# Substitutions in a nanobody against the oxidative damage protection protein of Gemmatimonadota

Target sequence: MAVITCARCGLEGESQAFKPLPTEFGQRIYDTICKTCWAEWLKTQQQLINHYGLVPHQPKAKELLLRNMEQFLFGEGAADSIP

Starting nanobody (both chains numbered sequentially, without an antibody scheme): QVQLVETGGGLVQPGGSLKLSCAASGSLSSFLSIGWYRQAPGKQRELVATMDINGRTYSEDSVKGRFTISRDNAKNTVYLQMNSLKPEDTAVYYCNALDLYNIFIEYWGQGTQVTVSS

Structure prediction before any mutation:
């Protein structure tokens, strides 16, 4: 793990031990998002699953979660807000 | 290294029952969700039933009321009880799990054949 300046929180923090997705987006997360902000995304992910009654195995659920992940981590993409 | 091993497949007559098992090499609490897919010859793999870490279940409409997913955390095993089996349930059944910390990491078993035929 390396110490990075996190693109989301702006603080110095430890990077993740592994690339979360095998894509350019996954590489960006690996390079720029600290472990703490990733953990906050996991909490948000569970809230979205519960709120929308998502079945995470389904492609549509994964698409919704990916869009929200992009917004949560980088402020990009179309995302569904949780009130 | 996560391993999932399915057992319980076989040949059964229409209207019969089978119970599939998916044994995980580690704790079921390491998965956000675990469940069953099936693939009939020449068709796309389709989701059958799932159970998440909180015990919430989902079943596809085609099997709802006939198939029941359950788990035994002490044995690290998930079950699919299949009742009122029909010829259209004939398929290879696969166990699938989503990693607790990254839902895009998926684990798959090698599958077990279920054949429903007279």
């Amino acid at each position: 793990m390396a110490v990075i300046t996190c693109a989301r929180c702006g603080l110095e923090g430890e990077s993740q031990a592994f690339k979360p997705l095998p894509t350019e987006f996954g590489q960006r997360i690996y390079d720029t998002i600290c472990k703490t902000c990733w953990a906050e995304w996991l909490k948000t992910q569970q809230q979205l699953i519960n709120h929308y009654g998502l079945v995470p195995h389904q492609p549509k659920a994964k698409e919704l979660l990916l869009r929200n992940m992009e917004q949560f981590l980088f402020g990009e993409g179309a995302a569904d807000s949780i009130p | 290294q996560v391993q999932l091993v399915e057992t319980g497949g076989g040949l059964v007559q229409p209207g019969g029952s089978l119970k599939l098992s998916c044994a995980a090499s580690g704790s079921l609490s390491s998965f956000l969700s675990i469940g069953w897919y099936r693939q009939a010859p020449g068709k796309q793999r389709e989701l059958v039933a799932t159970m998440d870490i909180n015990g919430r279940t989902y079943s596809e409409d085609s099997v709802k009321g006939r198939f029941t997913i359950s788990r035994d955390n002490a044995k690290n095993t998930v079950y699919l009880q299949m009742n009122s089996l029909k010829p259209e349930d004939t398929a290879v059944y696969y166990c699938n799990a989503l990693d607790l910390y990254n839902i895009f990491i998926e684990y798959w078993g090698q599958g077990t054949q279920v054949t429903v035929s007279s």

All structures and binding effects were predicted from modelled interfaces, and none was measured.

## CDR2 and the target loop at Val55

Trial 1 changed binder tyrosine 58 to tryptophan in CDR2, where the tyrosine packed on target Val55 and hydrogen-bonded to Gln58. Judged against the starting design, the substitution conferred improved predicted binding, and the variant became the parent, the best design so far. Trp58 kept the Val55 contact without the hydrogen bond, suggesting that a broad nonpolar face mattered more here.

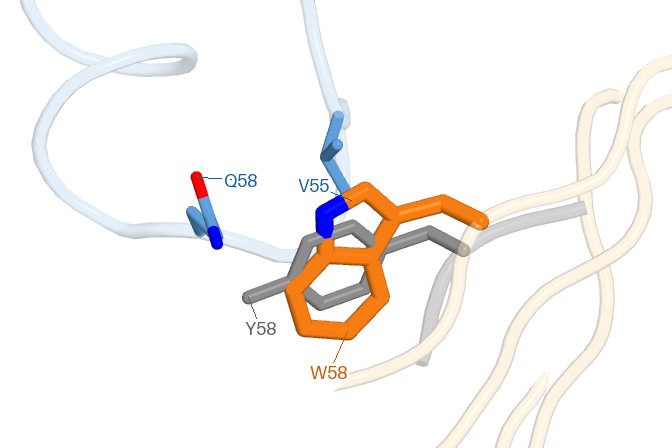
Tyrosine 58 to tryptophan beside target Val55 and Gln58, with the old side chain gray, the new one orange and target residues blue. Here and below, any dashes link polar atoms that lie close in one sampled model; the text follows the consensus of the predictions, so the two can differ.

## CDR3, CDR1 and the target's helices and loops

Trial 2 changed tyrosine 101 to tryptophan and asparagine 102 to serine in CDR3. Tyr101 lay against target Leu42 and made a backbone hydrogen bond to Trp38, while Asn102 packed on target Pro20 and bonded to its backbone. The variant was predicted to bind better than the parent and replaced it. Both positions kept their contacts, Trp101 added target Phe18, and binder Ile103 gained a backbone bond to target Lys62, although binder Leu32 left target Pro56. The larger ring may have helped, but neither substitution was tested alone.

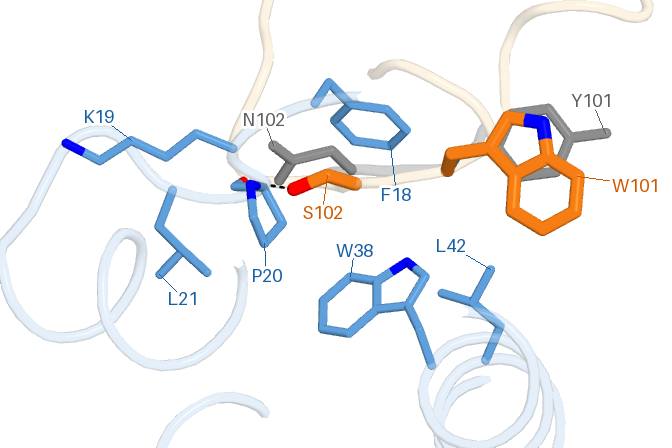
Tyrosine 101 to tryptophan and asparagine 102 to serine, with target Phe18, Pro20, Trp38 and Leu42.

Trial 3 changed leucine 98 to phenylalanine and phenylalanine 104 to tyrosine, both in CDR3. Leu98 rested on target Pro56 and His57, and Phe104 on target Leu21, Lys62, Leu66 and Met69. The pair made the nanobody a far poorer predicted binder than the parent. Phe98 extended to Lys62, while Tyr104 bonded to the Lys62 backbone and lost Leu66. Crowding at 98 or a hydroxyl in a largely nonpolar site could have been responsible.

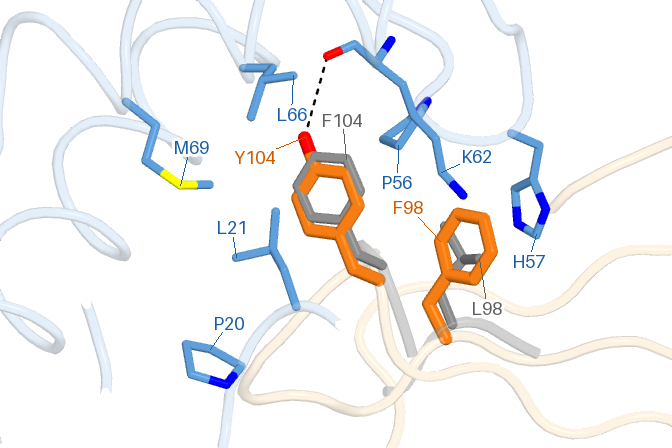
Leucine 98 to phenylalanine and phenylalanine 104 to tyrosine, with target Leu21, Pro56, His57, Lys62, Leu66 and Met69.

Trial 4 changed leucine 98 to asparagine and glutamate 106 to tryptophan, replacing the side chain on target Pro56 and His57 and a CDR3 salt bridge to target Lys62. Predicted affinity fell sharply. The variant could not be placed reliably on the target, so no contacts were available to explain the loss.

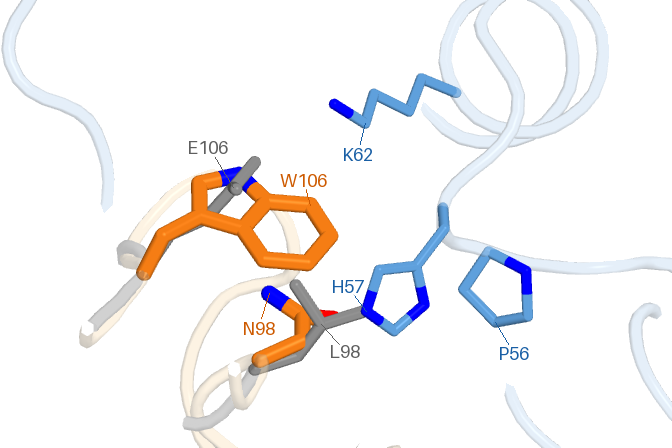
Leucine 98 to asparagine and glutamate 106 to tryptophan, with target Pro56, His57 and Lys62.

Trial 5 changed leucine 32 to histidine in CDR1 and tryptophan 101 to histidine. Leu32 only grazed target Gln45, Gln46, Ile49 and Pro56, whereas Trp101 packed on target Phe18 and Leu42. The substitutions conferred essentially no change in predicted binding, and the parent was kept. His32 hydrogen-bonded to Gln46 and packed on Pro56, while His101 retained only the backbone bond to target Trp38. A gain at one site may have offset a loss at the other.

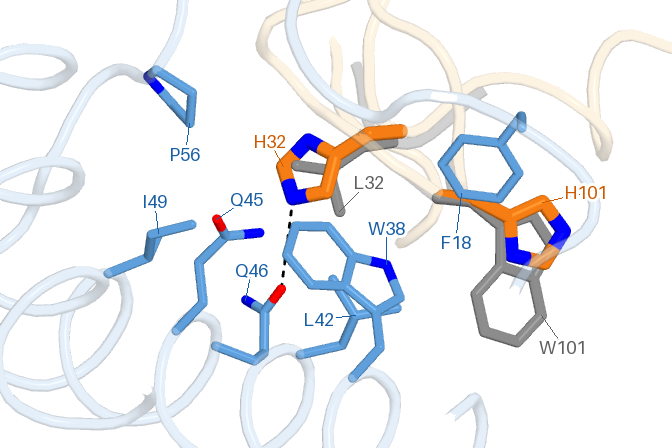
Leucine 32 to histidine and tryptophan 101 to histidine, with target Phe18, Trp38, Leu42, Gln46 and Pro56.

Trial 6 changed glutamate 106 to aspartate, shortening the side chain paired with target Lys62. The variant was predicted to bind about as well as the parent and was not adopted. Asp106 made no persistent target contact, which suggested that the salt bridge contributed little.

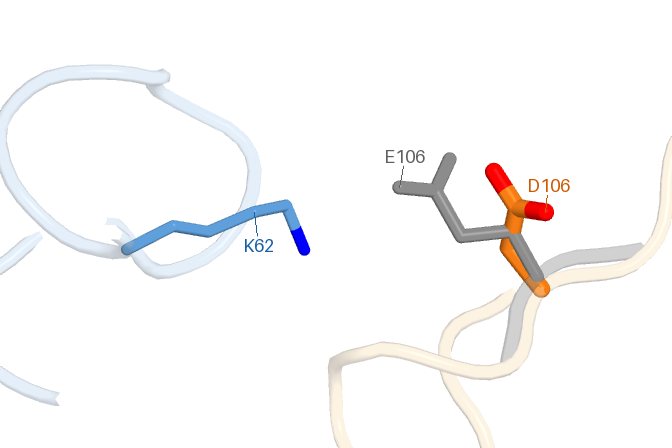
Glutamate 106 to aspartate, with target Lys62.

Trial 7 changed isoleucine 103 to proline in CDR3. The isoleucine packed on target Leu65 and made a backbone hydrogen bond to Lys62. Relative to the parent, this made the nanobody a poorer predicted binder. Pro103 lost both interactions and lay against target Gln45 instead. Its short, rigid ring probably could not reach Leu65 and may have constrained the loop.

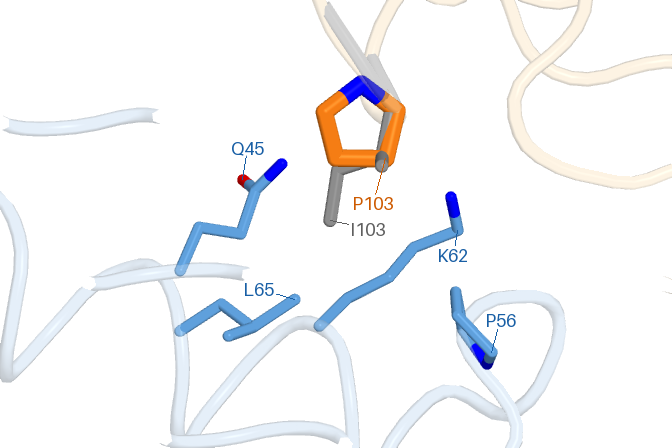
Isoleucine 103 to proline, with target Gln45, Pro56, Lys62 and Leu65.

Trial 8 changed serine 33 to asparagine in CDR1, where the serine both touched and hydrogen-bonded to target His57. Under this substitution, predicted affinity went down. Asn33 packed on target Pro56 and His57 without the hydrogen bond, and binder framework residue Tyr37 lost its bond to the His57 backbone. The longer amide apparently could not reproduce the geometry of the small hydroxyl.

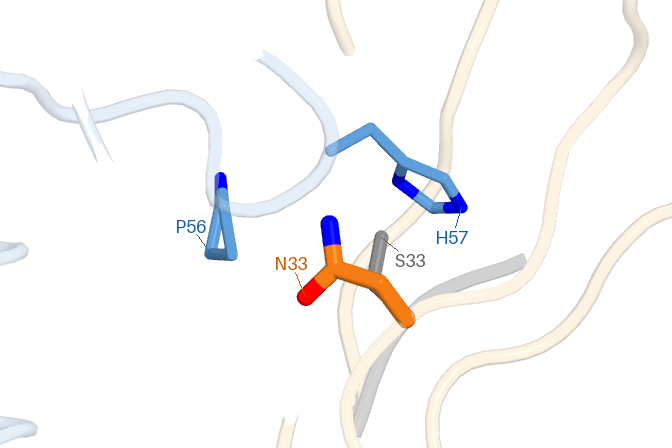
Serine 33 to asparagine, with target Pro56 and His57.

Trial 9 changed isoleucine 103 to methionine and phenylalanine 104 to tryptophan. Ile103 contacted target Lys62 and Leu65, and Phe104 contacted target Leu21, Lys62, Leu66 and Met69. Together the substitutions conferred improved predicted binding, and this variant became the parent.

Met103 gave up the backbone bond but packed across target Gln45, Pro56, Lys62 and Leu65, while Trp104 covered Leu21, Leu65, Leu66 and Met69. Elsewhere, binder Leu32 settled on target Ile49 and Pro56, binder Trp101 exchanged target Leu42 for Lys19, and binder Tyr37 lost its bond to target His57. A flexible chain beside a larger ring probably filled this mostly nonpolar surface more completely, although their separate effects were unknown.

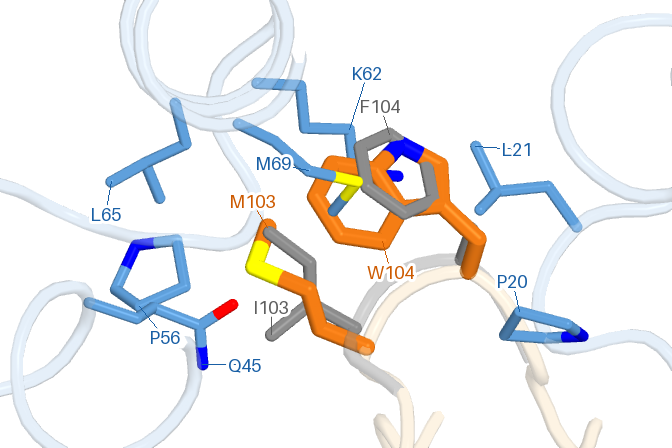
Isoleucine 103 to methionine and phenylalanine 104 to tryptophan, with target Leu21, Gln45, Pro56, Lys62, Leu65 and Met69.

## The surroundings of target His57

Trial 10 changed glycine 35 to aspartate in CDR1 and leucine 98 to proline. Gly35 lay at the edge of contact with target His57, and Leu98 packed on target Pro56 and His57. The variant was predicted to bind far worse than the parent and gave no reliable bound structure. A charge in a confined space or a backbone distorted by proline were plausible causes.

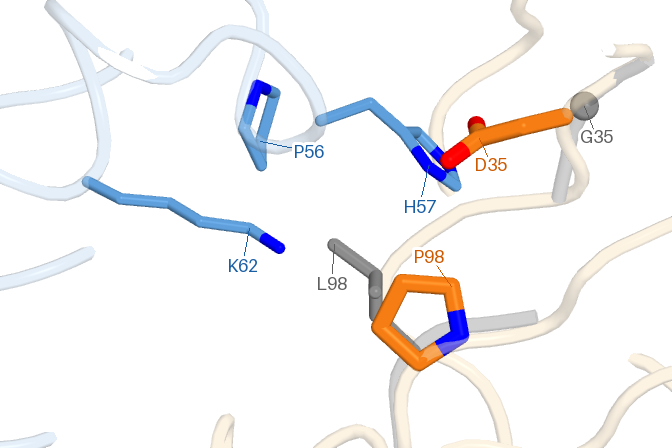
Glycine 35 to aspartate and leucine 98 to proline, laid onto the parent's pose, with target Pro56, His57 and Lys62.

Trial 11 changed leucine 98 to tyrosine, altering only the side chain on target Pro56 and His57. This made the nanobody a much poorer predicted binder. Like phenylalanine earlier, Tyr98 kept both contacts and reached target Lys62. The additional contact evidently did not mean a better fit, and the ring may have been too bulky for a space that suited leucine.

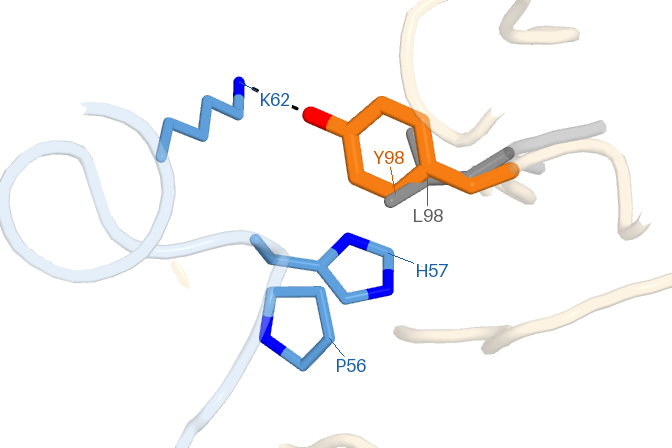
Leucine 98 to tyrosine, with target Pro56, His57 and Lys62.

Trial 12 changed glycine 35 to serine and threonine 50 to asparagine. Gly35 scarcely met target His57, while Thr50 in CDR2 packed against it. Predicted affinity went down. Both new residues hydrogen-bonded to His57, and Asn50 packed on target Val55, so the contacts did not explain the decline. The added polar groups may have cost more to bury than their bonds returned.

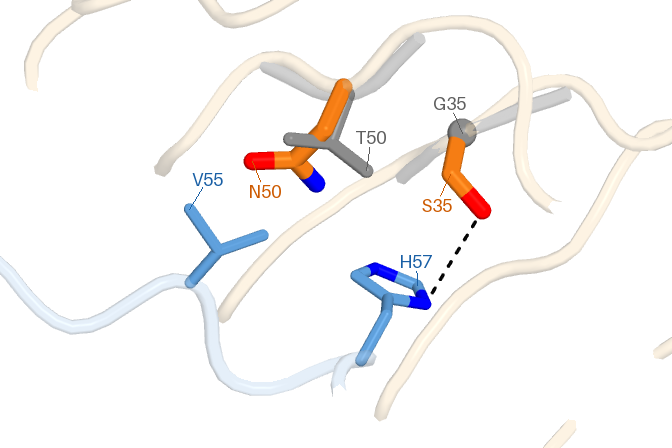
Glycine 35 to serine and threonine 50 to asparagine, with target Val55 and His57.

Trial 13 changed isoleucine 34 to glutamine at a CDR1 position in marginal contact with target His57. The substitution conferred no appreciable change in predicted binding and was not kept. Gln34 remained just as peripheral, consistent with a side chain that played little part in the interface.

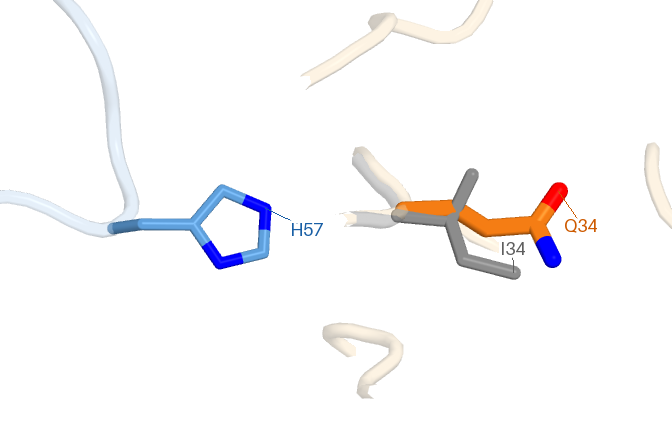
Isoleucine 34 to glutamine, with target His57.

## CDR3 near target Leu42

Trial 14 changed leucine 100 to tyrosine in CDR3, where the leucine only brushed target Leu42. Versus the parent, the variant was predicted to bind worse. Tyr100 found no stable target contact, and binder Leu32 lost its packing on target Ile49. The effect may have been indirect, through the arrangement of the binder's loops.

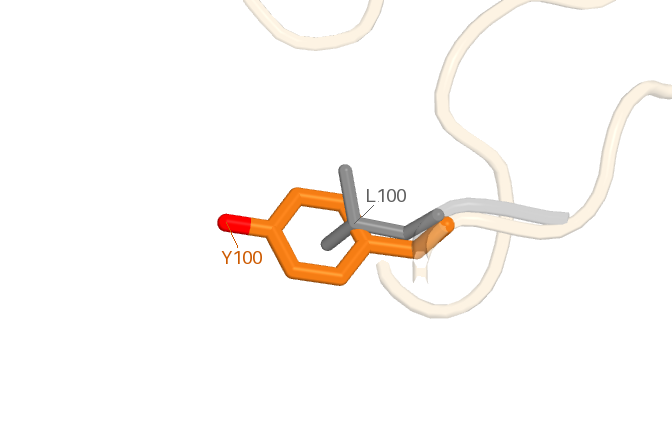
Leucine 100 to tyrosine, with no target residue close enough to be drawn.

Trial 15 changed glycine 35 to arginine and leucine 100 to valine. The original residues made only glancing contact with target His57 and Leu42, respectively. The pair made the nanobody a far poorer predicted binder, with no dependable placement on the target. Arginine may not have fitted where glycine had been, but the valine's share was unresolved.

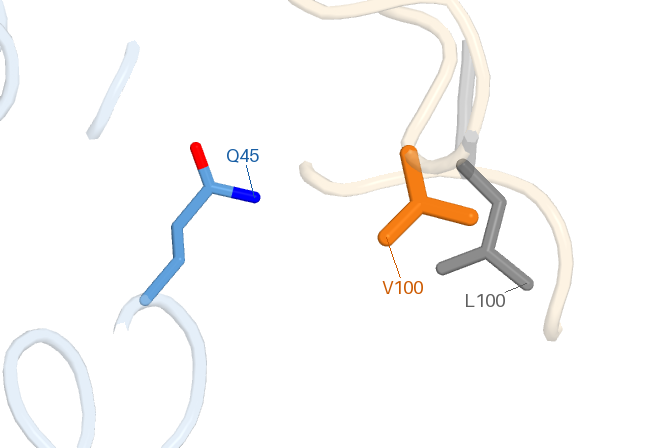
Leucine 100 to valine, with target Gln45.

Trial 16 changed leucine 98 to phenylalanine and leucine 100 to methionine. Leu98 packed on target Pro56 and His57, and Leu100 grazed target Leu42. Predicted affinity dropped steeply. Phe98 again reached target Lys62, Met100 stayed peripheral, and binder Met103 lost target Gln45. The resemblance to trial 11 pointed to the ring at 98 as the likelier cause.

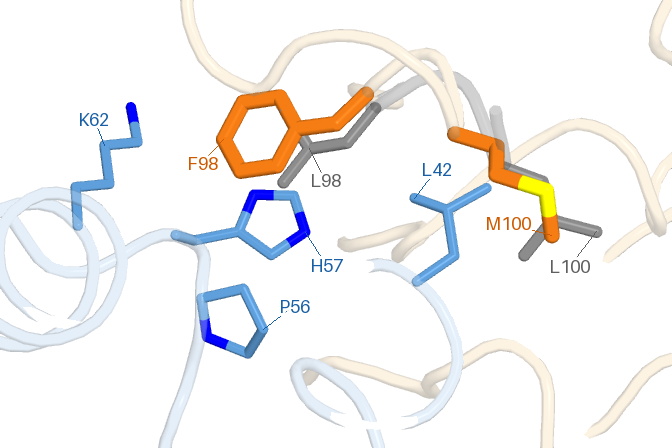
Leucine 98 to phenylalanine and leucine 100 to methionine, with target Leu42, Pro56, His57 and Lys62.

## CDR2, CDR3 and the target loop from Gly53 to His57

Trial 17 changed arginine 56 to leucine in CDR2 and leucine 98 to asparagine. Arg56 packed on target Gly53 and hydrogen-bonded to the Leu54 backbone, while Leu98 covered target Pro56 and His57. The substitutions conferred diminished predicted binding. Leu56 made no lasting contact, and Asn98 touched only His57. Either loss could have contributed, and a polar amide was probably a poor partner for the Pro56 ring.

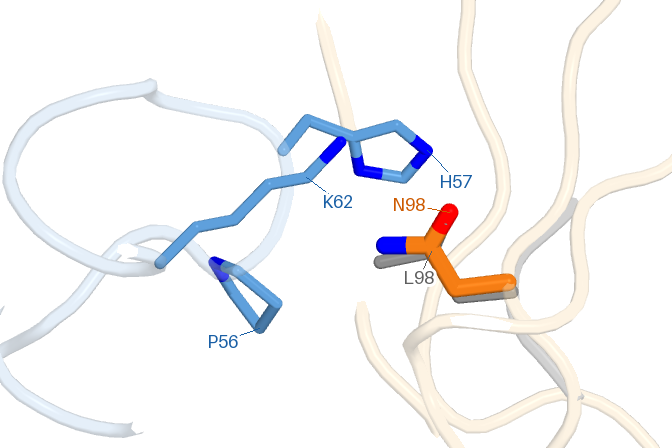
Leucine 98 to asparagine, with target Pro56, His57 and Lys62.

Trial 18 changed threonine 50 to tyrosine and leucine 98 to asparagine. Both original residues packed on target His57, and Leu98 also on Pro56. The variant was predicted to bind far worse than the parent. Tyr50 spread over target Val55, Pro56 and His57, Asn98 hydrogen-bonded to His57, and binder Leu32 lost target Ile49 and Pro56. The large ring may have displaced the target loop, compounding the removal of the leucine.

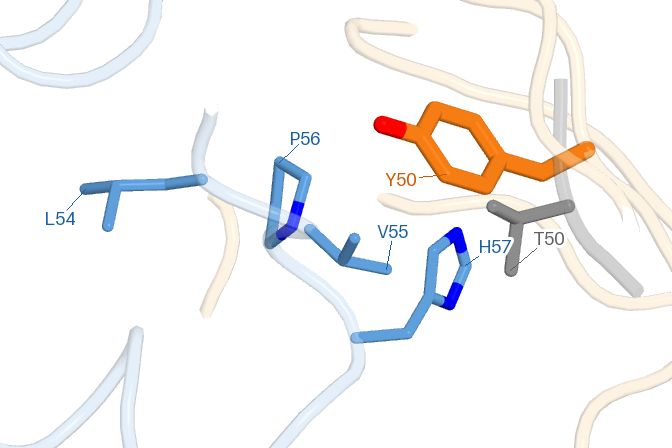
Threonine 50 to tyrosine, with target Leu54, Val55, Pro56 and His57.

Trial 19 changed arginine 56 to isoleucine, replacing the side chain that met target Gly53 and the Leu54 backbone. The nanobody remained a roughly equivalent predicted binder, and the parent was retained. Ile56 had no consistent target contact. The arginine's interactions therefore appeared dispensable, which suggested that Asn98 accounted for the decline in trial 17.

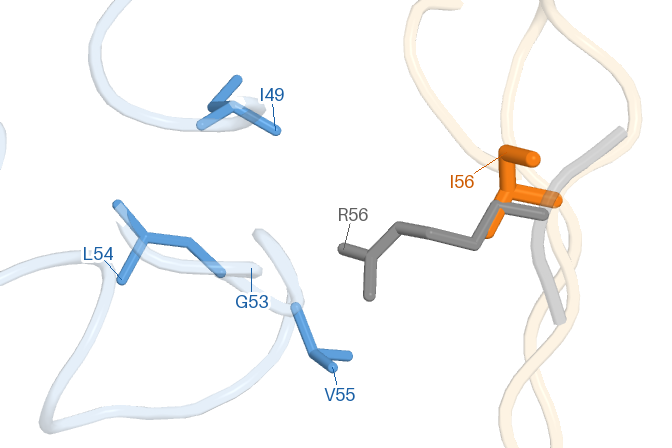
Arginine 56 to isoleucine, with target Ile49, Gly53, Leu54 and Val55.

## The complete interface

The best design was the variant from trial 9, which carried Trp58, Trp101, Ser102, Met103 and Trp104. It was predicted to bind far better than the starting nanobody, and its interface was modelled with confidence.

Final sequence: QVQLVETGGGLVQPGGSLKLSCAASGSLSSFLSIGWYRQAPGKQRELVATMDINGRTWSEDSVKGRFTISRDNAKNTVYLQMNSLKPEDTAVYYCNALDLWSMWIEYWGQGTQVTVSS

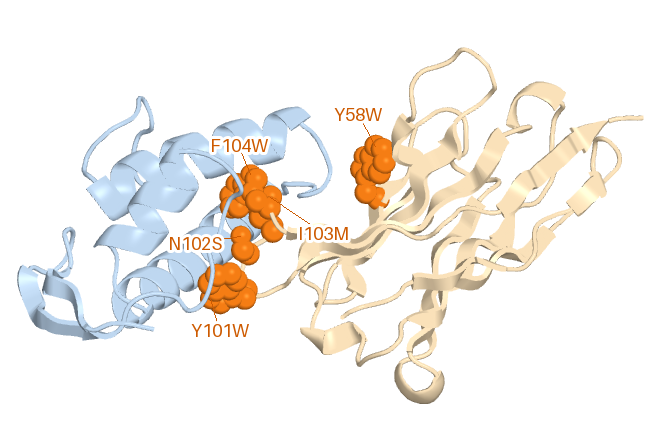
The final complex, with the target pale blue, the binder pale orange and the side chains that differ from the start as orange spheres.

The predictions favored large, mostly nonpolar side chains in CDR3. Binder Trp104 covered target Leu21, Leu65, Leu66 and Met69, and Met103 spanned target Gln45, Pro56, Lys62 and Leu65. Binder Trp101 lay against target Gln16, Phe18, Lys19, Pro20 and Trp38, with Ser102 bonded to the Pro20 backbone. These substitutions arrived in pairs, so the evidence supported the combinations. In CDR2, tryptophan at 58 was favored on its own, against target Val55.

Around target Pro56 and His57, the predictions favored the existing close fit: leucine at binder position 98, serine at 33, and probably glycine at 35 and threonine at 50. Binder Leu32, Leu47 and Asn96 completed this site. Every variant that replaced Leu98 or Gly35 had weaker predicted binding, although Gly35 was never changed alone. Binder positions 34, 56 and 106 each tolerated a single substitution, even where a hydrogen bond or salt bridge was lost.

The changes the predictions advised against were aromatic or polar residues at 98, proline at 103, tyrosine at 100, and extra bulk or additional polar groups crowded around target His57.